# Designing a minibinder for a bacterial addiction module antidote protein

Our target was a bacterial addiction module antidote protein.

Target sequence: MAKERTYKTLDESEEMYYRNHPDEIDEYLATAFEEYARDGCTAALFAQLRMIARVKGVSTLAQETGITRNGIQKALSENGNPKFESINAIMNAMGYRLTPQKLDVHAK

Starting binder: MSEEEEILNEEAREFRRELQRRLRSILRQHGYDEELKKKIDQLYDKYENGEIDDEEADRKADEIEEEFDQ

Every structure and outcome here was computed, and none was measured in a laboratory.

## Arg16Leu, Ile40Phe, Tyr44His

We began with the starting binder as the template. Its Arg16 lay against target Tyr17, Ile40 grazed target Leu10, and Tyr44 covered target Leu10 and Ser13. Predicted binding was essentially unchanged, so the template stayed. His44 kept the Leu10 contact while the other two made no stable contacts, suggesting that Tyr44 was replaceable.

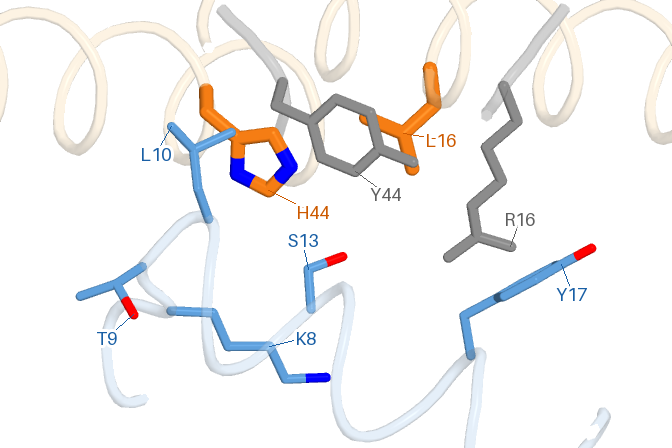
Tyr44His and Arg16Leu near target Leu10, Ser13 and Tyr17, with old side chains gray, new ones orange and target residues blue. Only one of the repeated predictions is pictured each time, with dashes for its possible hydrogen bonds; only those that persist from model to model count as bonds in the text.

## Arg21Gly, Leu23Phe, Arg24Phe

In the binder's second helix, Arg21 brushed target Thr31, Leu23 brushed target Leu10, and Arg24 formed a salt bridge with target Glu14 and touched Gln48. Again, predicted binding held steady. Both phenylalanines settled against Leu10, perhaps trading the salt bridge for hydrophobic contact.

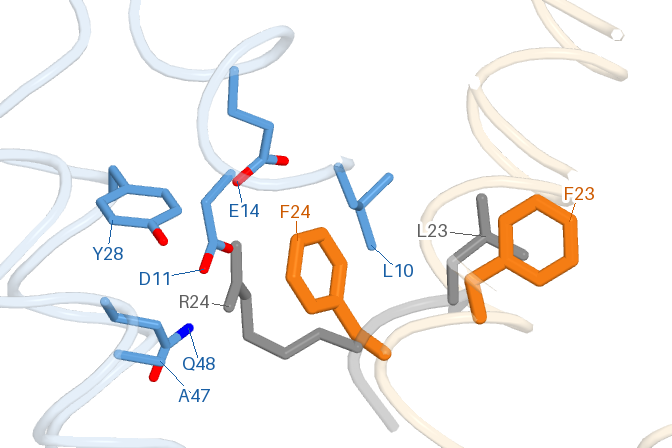
Arg24Phe and Leu23Phe beside target Leu10, Glu14 and Gln48.

## Glu3Leu, Ile40Val

Binder Glu3 had no lasting partner, and Ile40 just reached target Leu10. This pair made no real difference to predicted binding. Leu3 stayed free and Val40 still skimmed Leu10, so little had changed chemically at the interface.

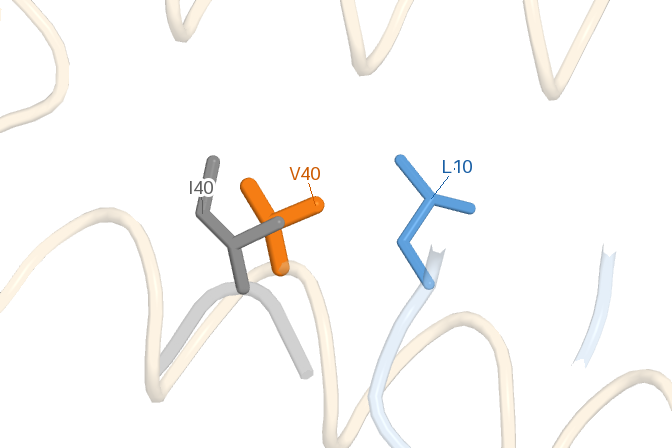
Ile40Val next to target Leu10.

## Arg13Trp, Arg16Val, Arg24Tyr, Lys37Leu

Binder Arg13 and Arg16 leaned on target Tyr17, with Arg13 also reaching His21. Arg24 paired with target Glu14, and Lys37 grazed target Thr9. Predicted binding was sharply reduced, and no reliable arrangement emerged. Removing four positive charges opposite an acidic surface may have been too much.

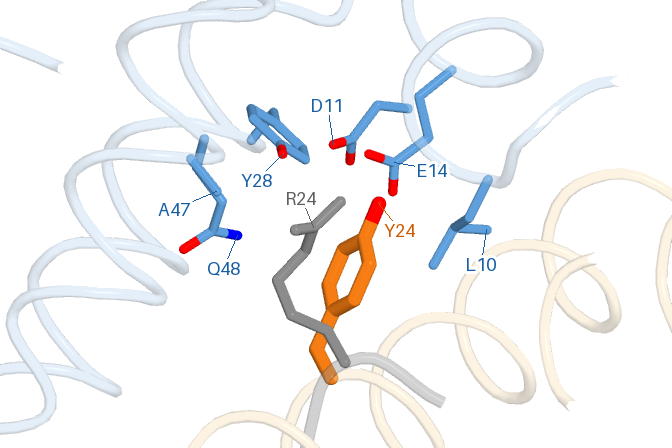
Arg24Tyr overlaid on the template's pose, near target Asp11, Glu14 and Gln48.

## Arg16Trp, Arg28His, Asp45Leu

Binder Arg16 touched target Tyr17, Arg28 bridged to target Glu35 and Asp39, and Asp45 lay on target Tyr7 and hydrogen-bonded to the Lys8 backbone. Predicted binding came out about the same. Those salt bridges and the hydrogen bond disappeared, but Trp16 spread over target Ser13 and Met16, possibly compensating.

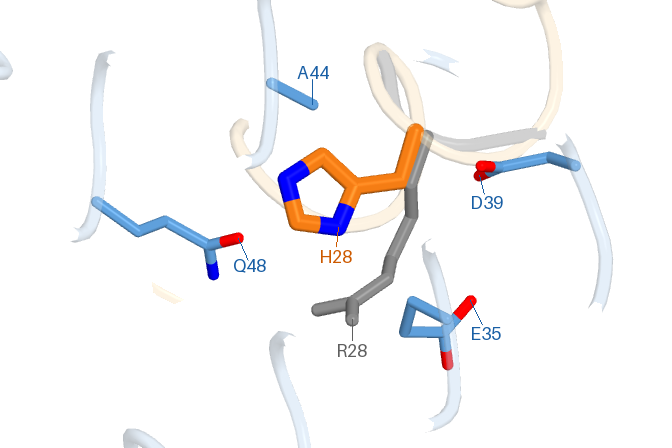
Arg28His near target Glu35, Asp39 and Ala44, with the old binder overlaid on the new pose.

## Ile7Leu, Gln42Asp, Tyr44Val

Binder Ile7 made no stable contact. In the third helix, Gln42 rested on target Tyr7, and Tyr44 on target Leu10 and Ser13. Predicted binding was greatly improved, and this became the template.

Asp42 now hydrogen-bonded to Tyr7, Val44 fitted against target Thr9 and Leu10, and binder Gln20 gained a bond to the Ser13 backbone. Shorter side chains may have let the helix sit more snugly along the target's N-terminal loop, though no single mutation can take the credit.

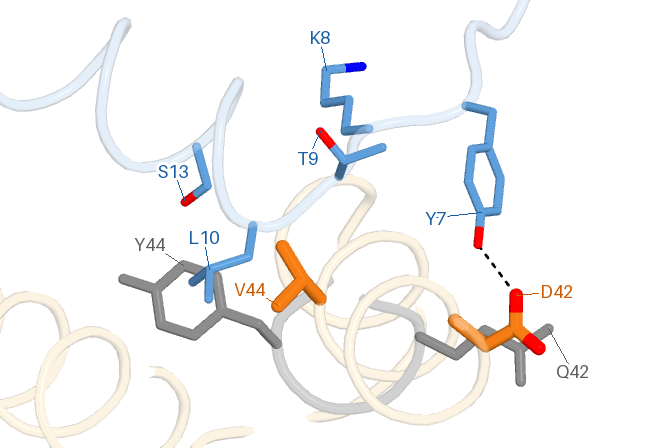
Tyr44Val and Gln42Asp along target Tyr7, Thr9 and Leu10.

## Tyr32Phe, Asp41Tyr

Tyr32, in a binder loop, covered target Ala43 and Ala44. Binder Asp41 sat against target Tyr7 and Thr9 and hydrogen-bonded to the Leu10 backbone. These mutations were expected to hurt badly, leaving no trustworthy pose. A bulky ring probably could not replace a compact carboxylate at that backbone, although losing Tyr32's hydroxyl may also have mattered.

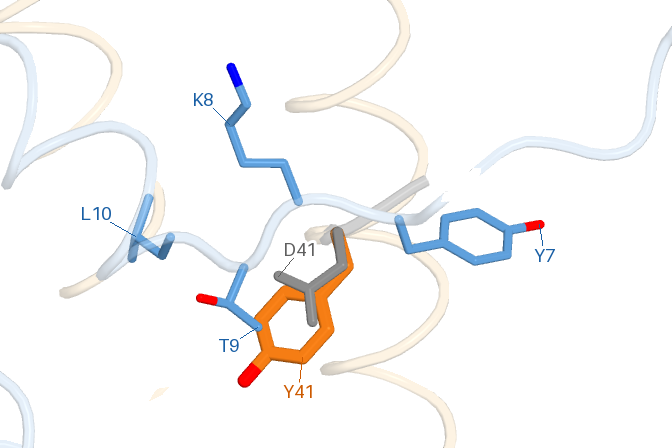
Asp41Tyr beside target Tyr7, Thr9 and Leu10.

## Arg16Leu, Arg24Tyr

Binder Arg16 now only skimmed target Ser13, Met16 and Tyr17, while Arg24 bridged to target Asp11 and Glu14. Predicted binding fell steeply, with no dependable pose. Since Leu16 had been tolerated earlier, suspicion fell on Tyr24. Yet Phe24 had been tolerated too, so Arg24's charge may have mattered more in this template, or tyrosine may have fitted poorly.

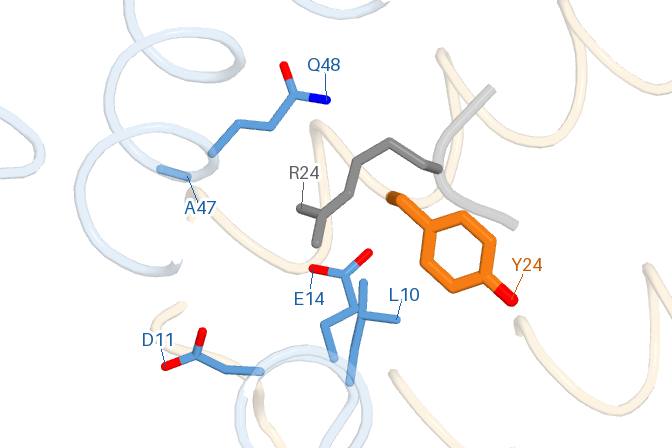
Arg24Tyr near target Leu10, Asp11 and Glu14.

## Arg13Leu, Asp42Phe

Binder Arg13 engaged target Tyr17, His21 and Glu24, and Asp42 bonded to target Tyr7. Here predicted binding was reduced. Leu13 scarcely reached His21 and Phe42 lost Tyr7, so the cost plausibly came from stripping polar contacts at two separate sites.

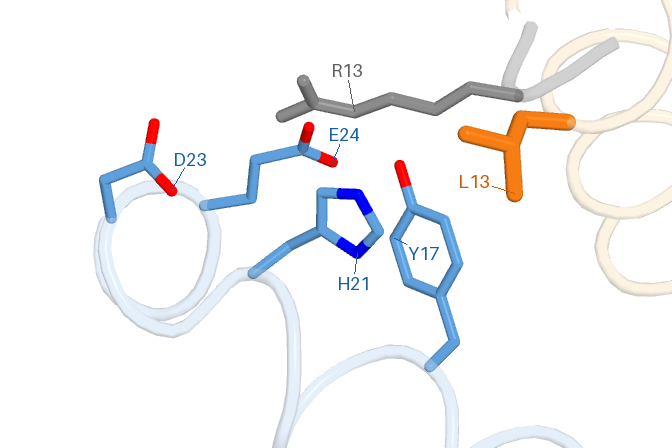
Arg13Leu facing target Tyr17, His21 and Glu24.

## Tyr32Phe, Asp42Trp

Binder Tyr32 lay over target Ala43 and Ala44, with Asp42 still bonded to target Tyr7. A large reduction in predicted binding followed. Phe32 kept only Ala44, and Trp42 hardly met Tyr7. Extra bulk seemed a poor substitute for Asp42's hydrogen bonds, though Phe32 could have shared the blame.

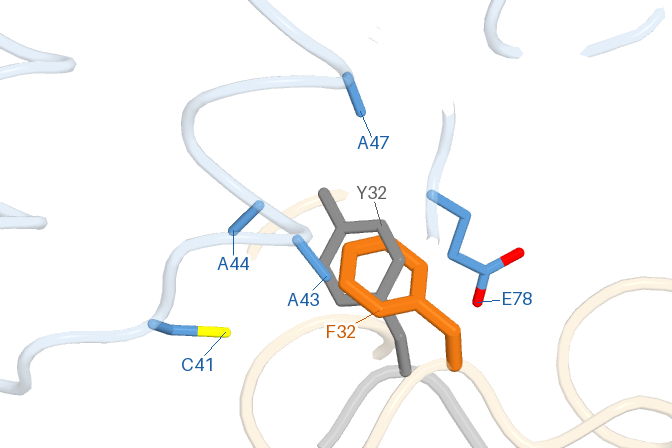
Tyr32Phe beside target Ala43 and Ala44.

## Arg13Trp, Lys46Tyr, Asn49Thr, Glu51Leu

Binder Arg13 held target Tyr17, His21 and Glu24. Lys46, Asn49 and Glu51 surrounded target Arg5, with Glu51 forming a salt bridge and Asn49 also bonding to target Lys8. Predicted binding was about unchanged, and the template stood. Trp13 lay across target Met16, Tyr17, Asn20 and His21, a broad contact that may have offset the lost salt bridges.

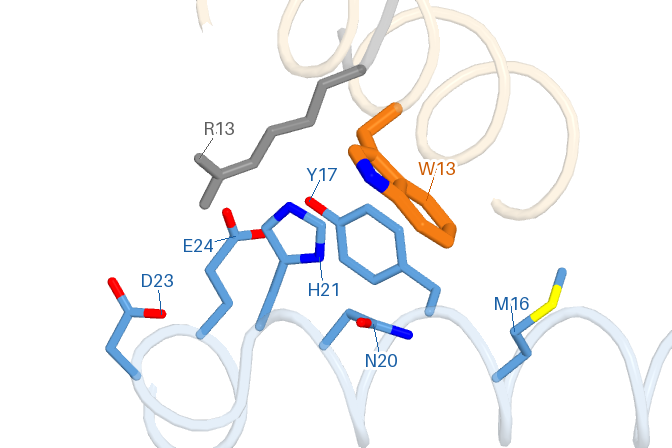
Arg13Trp among target Met16, Tyr17, Asn20 and His21.

## Glu6Ile, Gln20His, Lys46Ala, Glu48Thr

Binder Glu6 was unengaged and Lys46 grazed target Arg5. Gln20 and Glu48 both hydrogen-bonded to target Ser13, with Gln20 also touching Leu10 and Glu14. Predicted binding was improved, giving us a new template.

His20 kept a bond to Ser13 while lying against Leu10, Ser13 and Glu14. Thr48 kept its own bond and reached target Met16. Both apparently combined polarity with close packing, and Ala46 may have eased repulsion from Arg5.

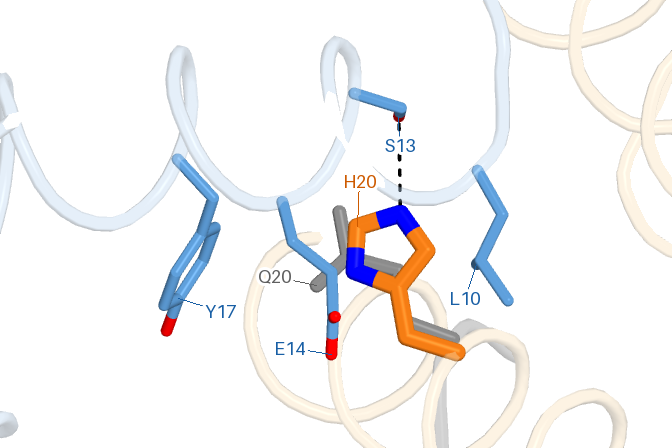
Gln20His against target Leu10, Ser13 and Glu14.

## Arg13Leu, Leu27Phe, Asp42Asn, Asp45Glu

Binder Arg13 bridged to target Glu24, and Leu27 brushed target Leu10. Asp42 bonded to target Tyr7, while Asp45 held target Arg5 and the Lys8 backbone. The set was expected to hurt considerably. Phe27 gained contact with Leu10, but Leu13 lost its salt bridge, Asn42 let go, and Glu45 only grazed the loop. Even conservative swaps failed to keep the aspartates' bonds, suggesting that both length and charge mattered.

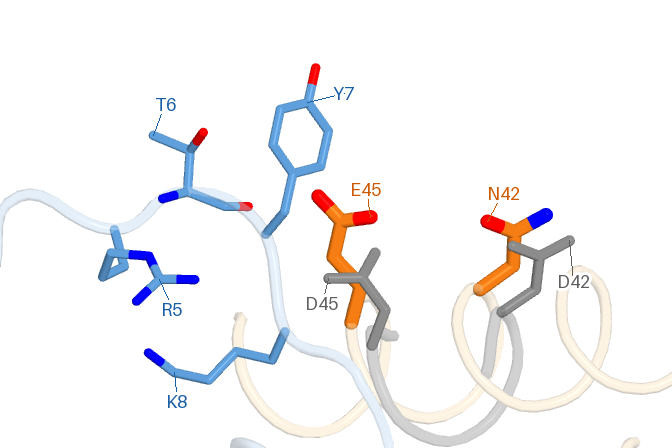
Asp45Glu and Asp42Asn along target Arg5, Tyr7 and Lys8.

## Tyr32Phe, Asp42Glu, Asp45Leu, Glu51Asp

Binder Tyr32 covered target Cys41, Ala43 and Ala44, while Asp42, Asp45 and Glu51 gripped the target loop from Arg5 to Lys8. Predicted binding was much reduced. Glu42 and Asp51 lost their partners, and Leu45 merely rested on target Tyr7. Leu45 had been tolerated in the starting design, but here it removed part of a richer polar network.

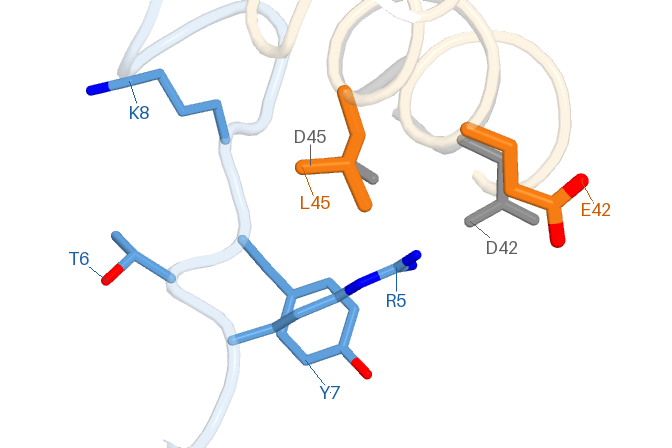
Asp45Leu and Asp42Glu beside target Arg5, Tyr7 and Lys8.

## Arg21Gly, Ala46Lys

Binder Arg21 lightly touched target Thr31 and Glu35, and Ala46 just reached target Arg5. Together, the mutations reduced predicted binding. The contacts explained little. Glycine can destabilize a helix, though Gly21 had been tolerated before, and Lys46 restored a positive charge near Arg5.

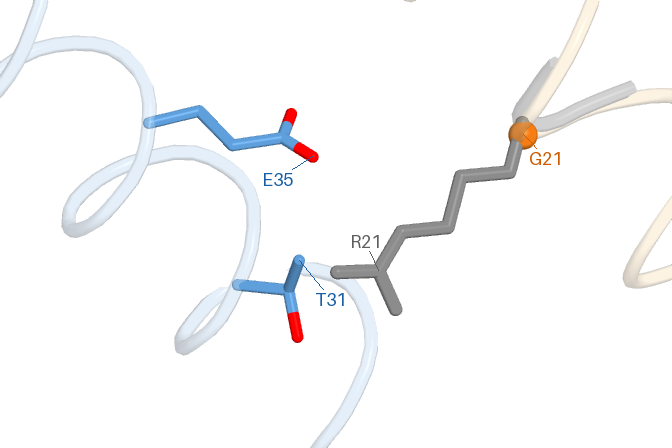
Arg21Gly near target Thr31 and Glu35.

## Arg28Asn, Asp45Tyr

Binder Arg28 bridged to target Glu35 and Asp39, and Asp45 held target Arg5 and the Lys8 backbone. Predicted binding dropped a long way. Asn28 touched only target Ala44, and Tyr45 only target Tyr7. Both positions had changed without penalty in the starting design, but this time no new contact like Trp16's appeared to compensate.

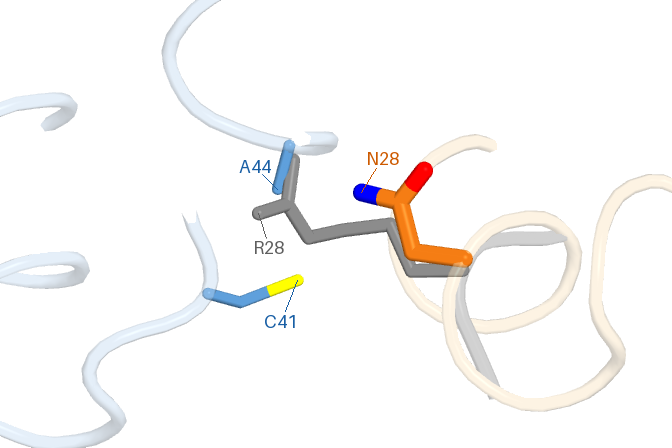
Arg28Asn near target Cys41 and Ala44, with the old binder overlaid on the new pose.

## Asp41Leu, Asn49Val, Glu51Trp

Binder Asp41 and Asn49 bonded to the target backbone at Leu10 and Thr6, respectively, and Glu51 paired with target Arg5. The result was a severe reduction in predicted binding, without a credible pose. Positions 49 and 51 had accepted changes before, making Asp41 the likeliest critical loss.

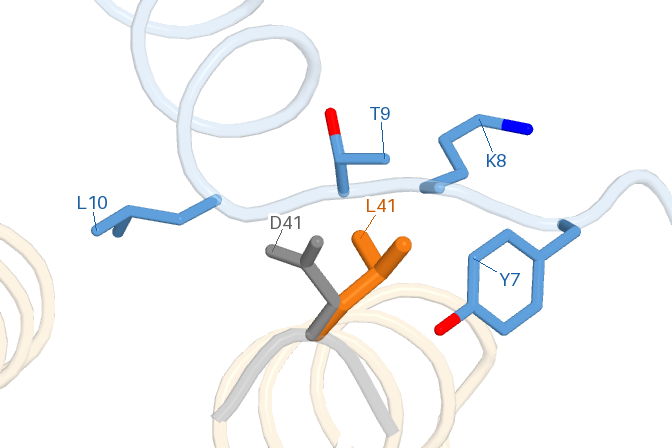
Asp41Leu overlaid on the template's pose, beside target Tyr7, Thr9 and Leu10.

## Arg16Leu, Ile40Val

Binder Arg16 hydrogen-bonded to target Ser13 and lay against Tyr17, while Ile40 touched target Leu10. The pair was expected to help, and it became the template. Val40 kept Leu10, and Leu16 only skimmed Ser13 and Tyr17. Meanwhile, binder Glu3 gained a bond to Ser13 and a salt bridge with target Lys8. Removing the long arginine may have made room for the binder's first helix.

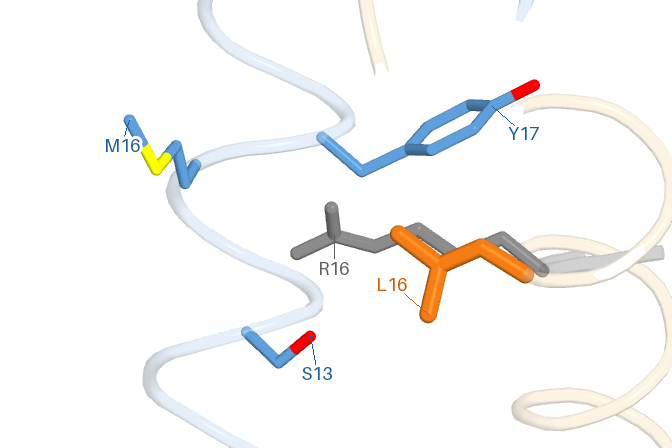
Arg16Leu near target Ser13, Met16 and Tyr17.

## What this target wants from a binder

That last template was the best design, with a confidently modelled interface and greatly improved predicted binding over the start. It carried Glu6Ile, Ile7Leu, Arg16Leu, Gln20His, Ile40Val, Gln42Asp, Tyr44Val, Lys46Ala and Glu48Thr.

Final binder: MSEEEILLNEEAREFLRELHRRLRSILRQHGYDEELKKKVDDLVDAYTNGEIDDEEADRKADEIEEEFDQ

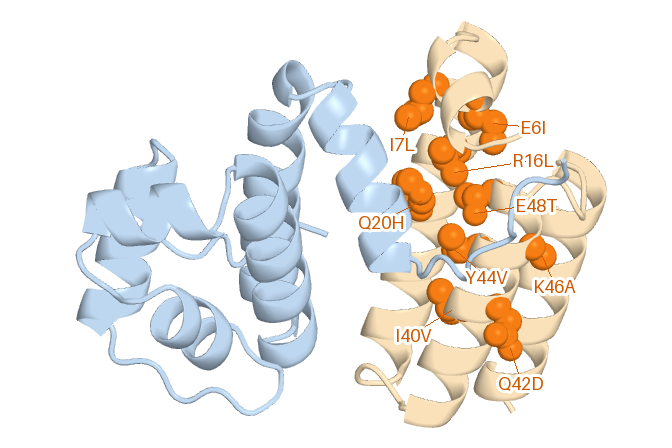
The final complex, with the target pale blue, the binder pale orange and side chains that differ from the start as orange spheres.

Above all, the predictions favored short acidic side chains along the target's N-terminal loop: binder Asp41 at the Leu10 backbone, Asp42 at Tyr7, and Asp45 at Arg5 and Lys8. Around target Leu10 they favored compact valines at binder positions 40 and 44, with His20 packing alongside and bonding to target Ser13.

Binder Arg24 and Arg28 matched the target's acidic patches, Asp11 with Glu14 and Glu35 with Asp39. Position 13 seemed to need a large side chain, arginine or tryptophan, over target Tyr17 and His21. Leucine suited position 16 in the final design, where binder Glu3, Glu4 and Leu7 all reached target Met16.

The predictions argued against replacing Asp41 or Asp42, or disturbing Asp45 once its network had formed. Tyr24, Leu13 and Phe32 also appeared only in designs with reduced predicted binding, although none was tested alone.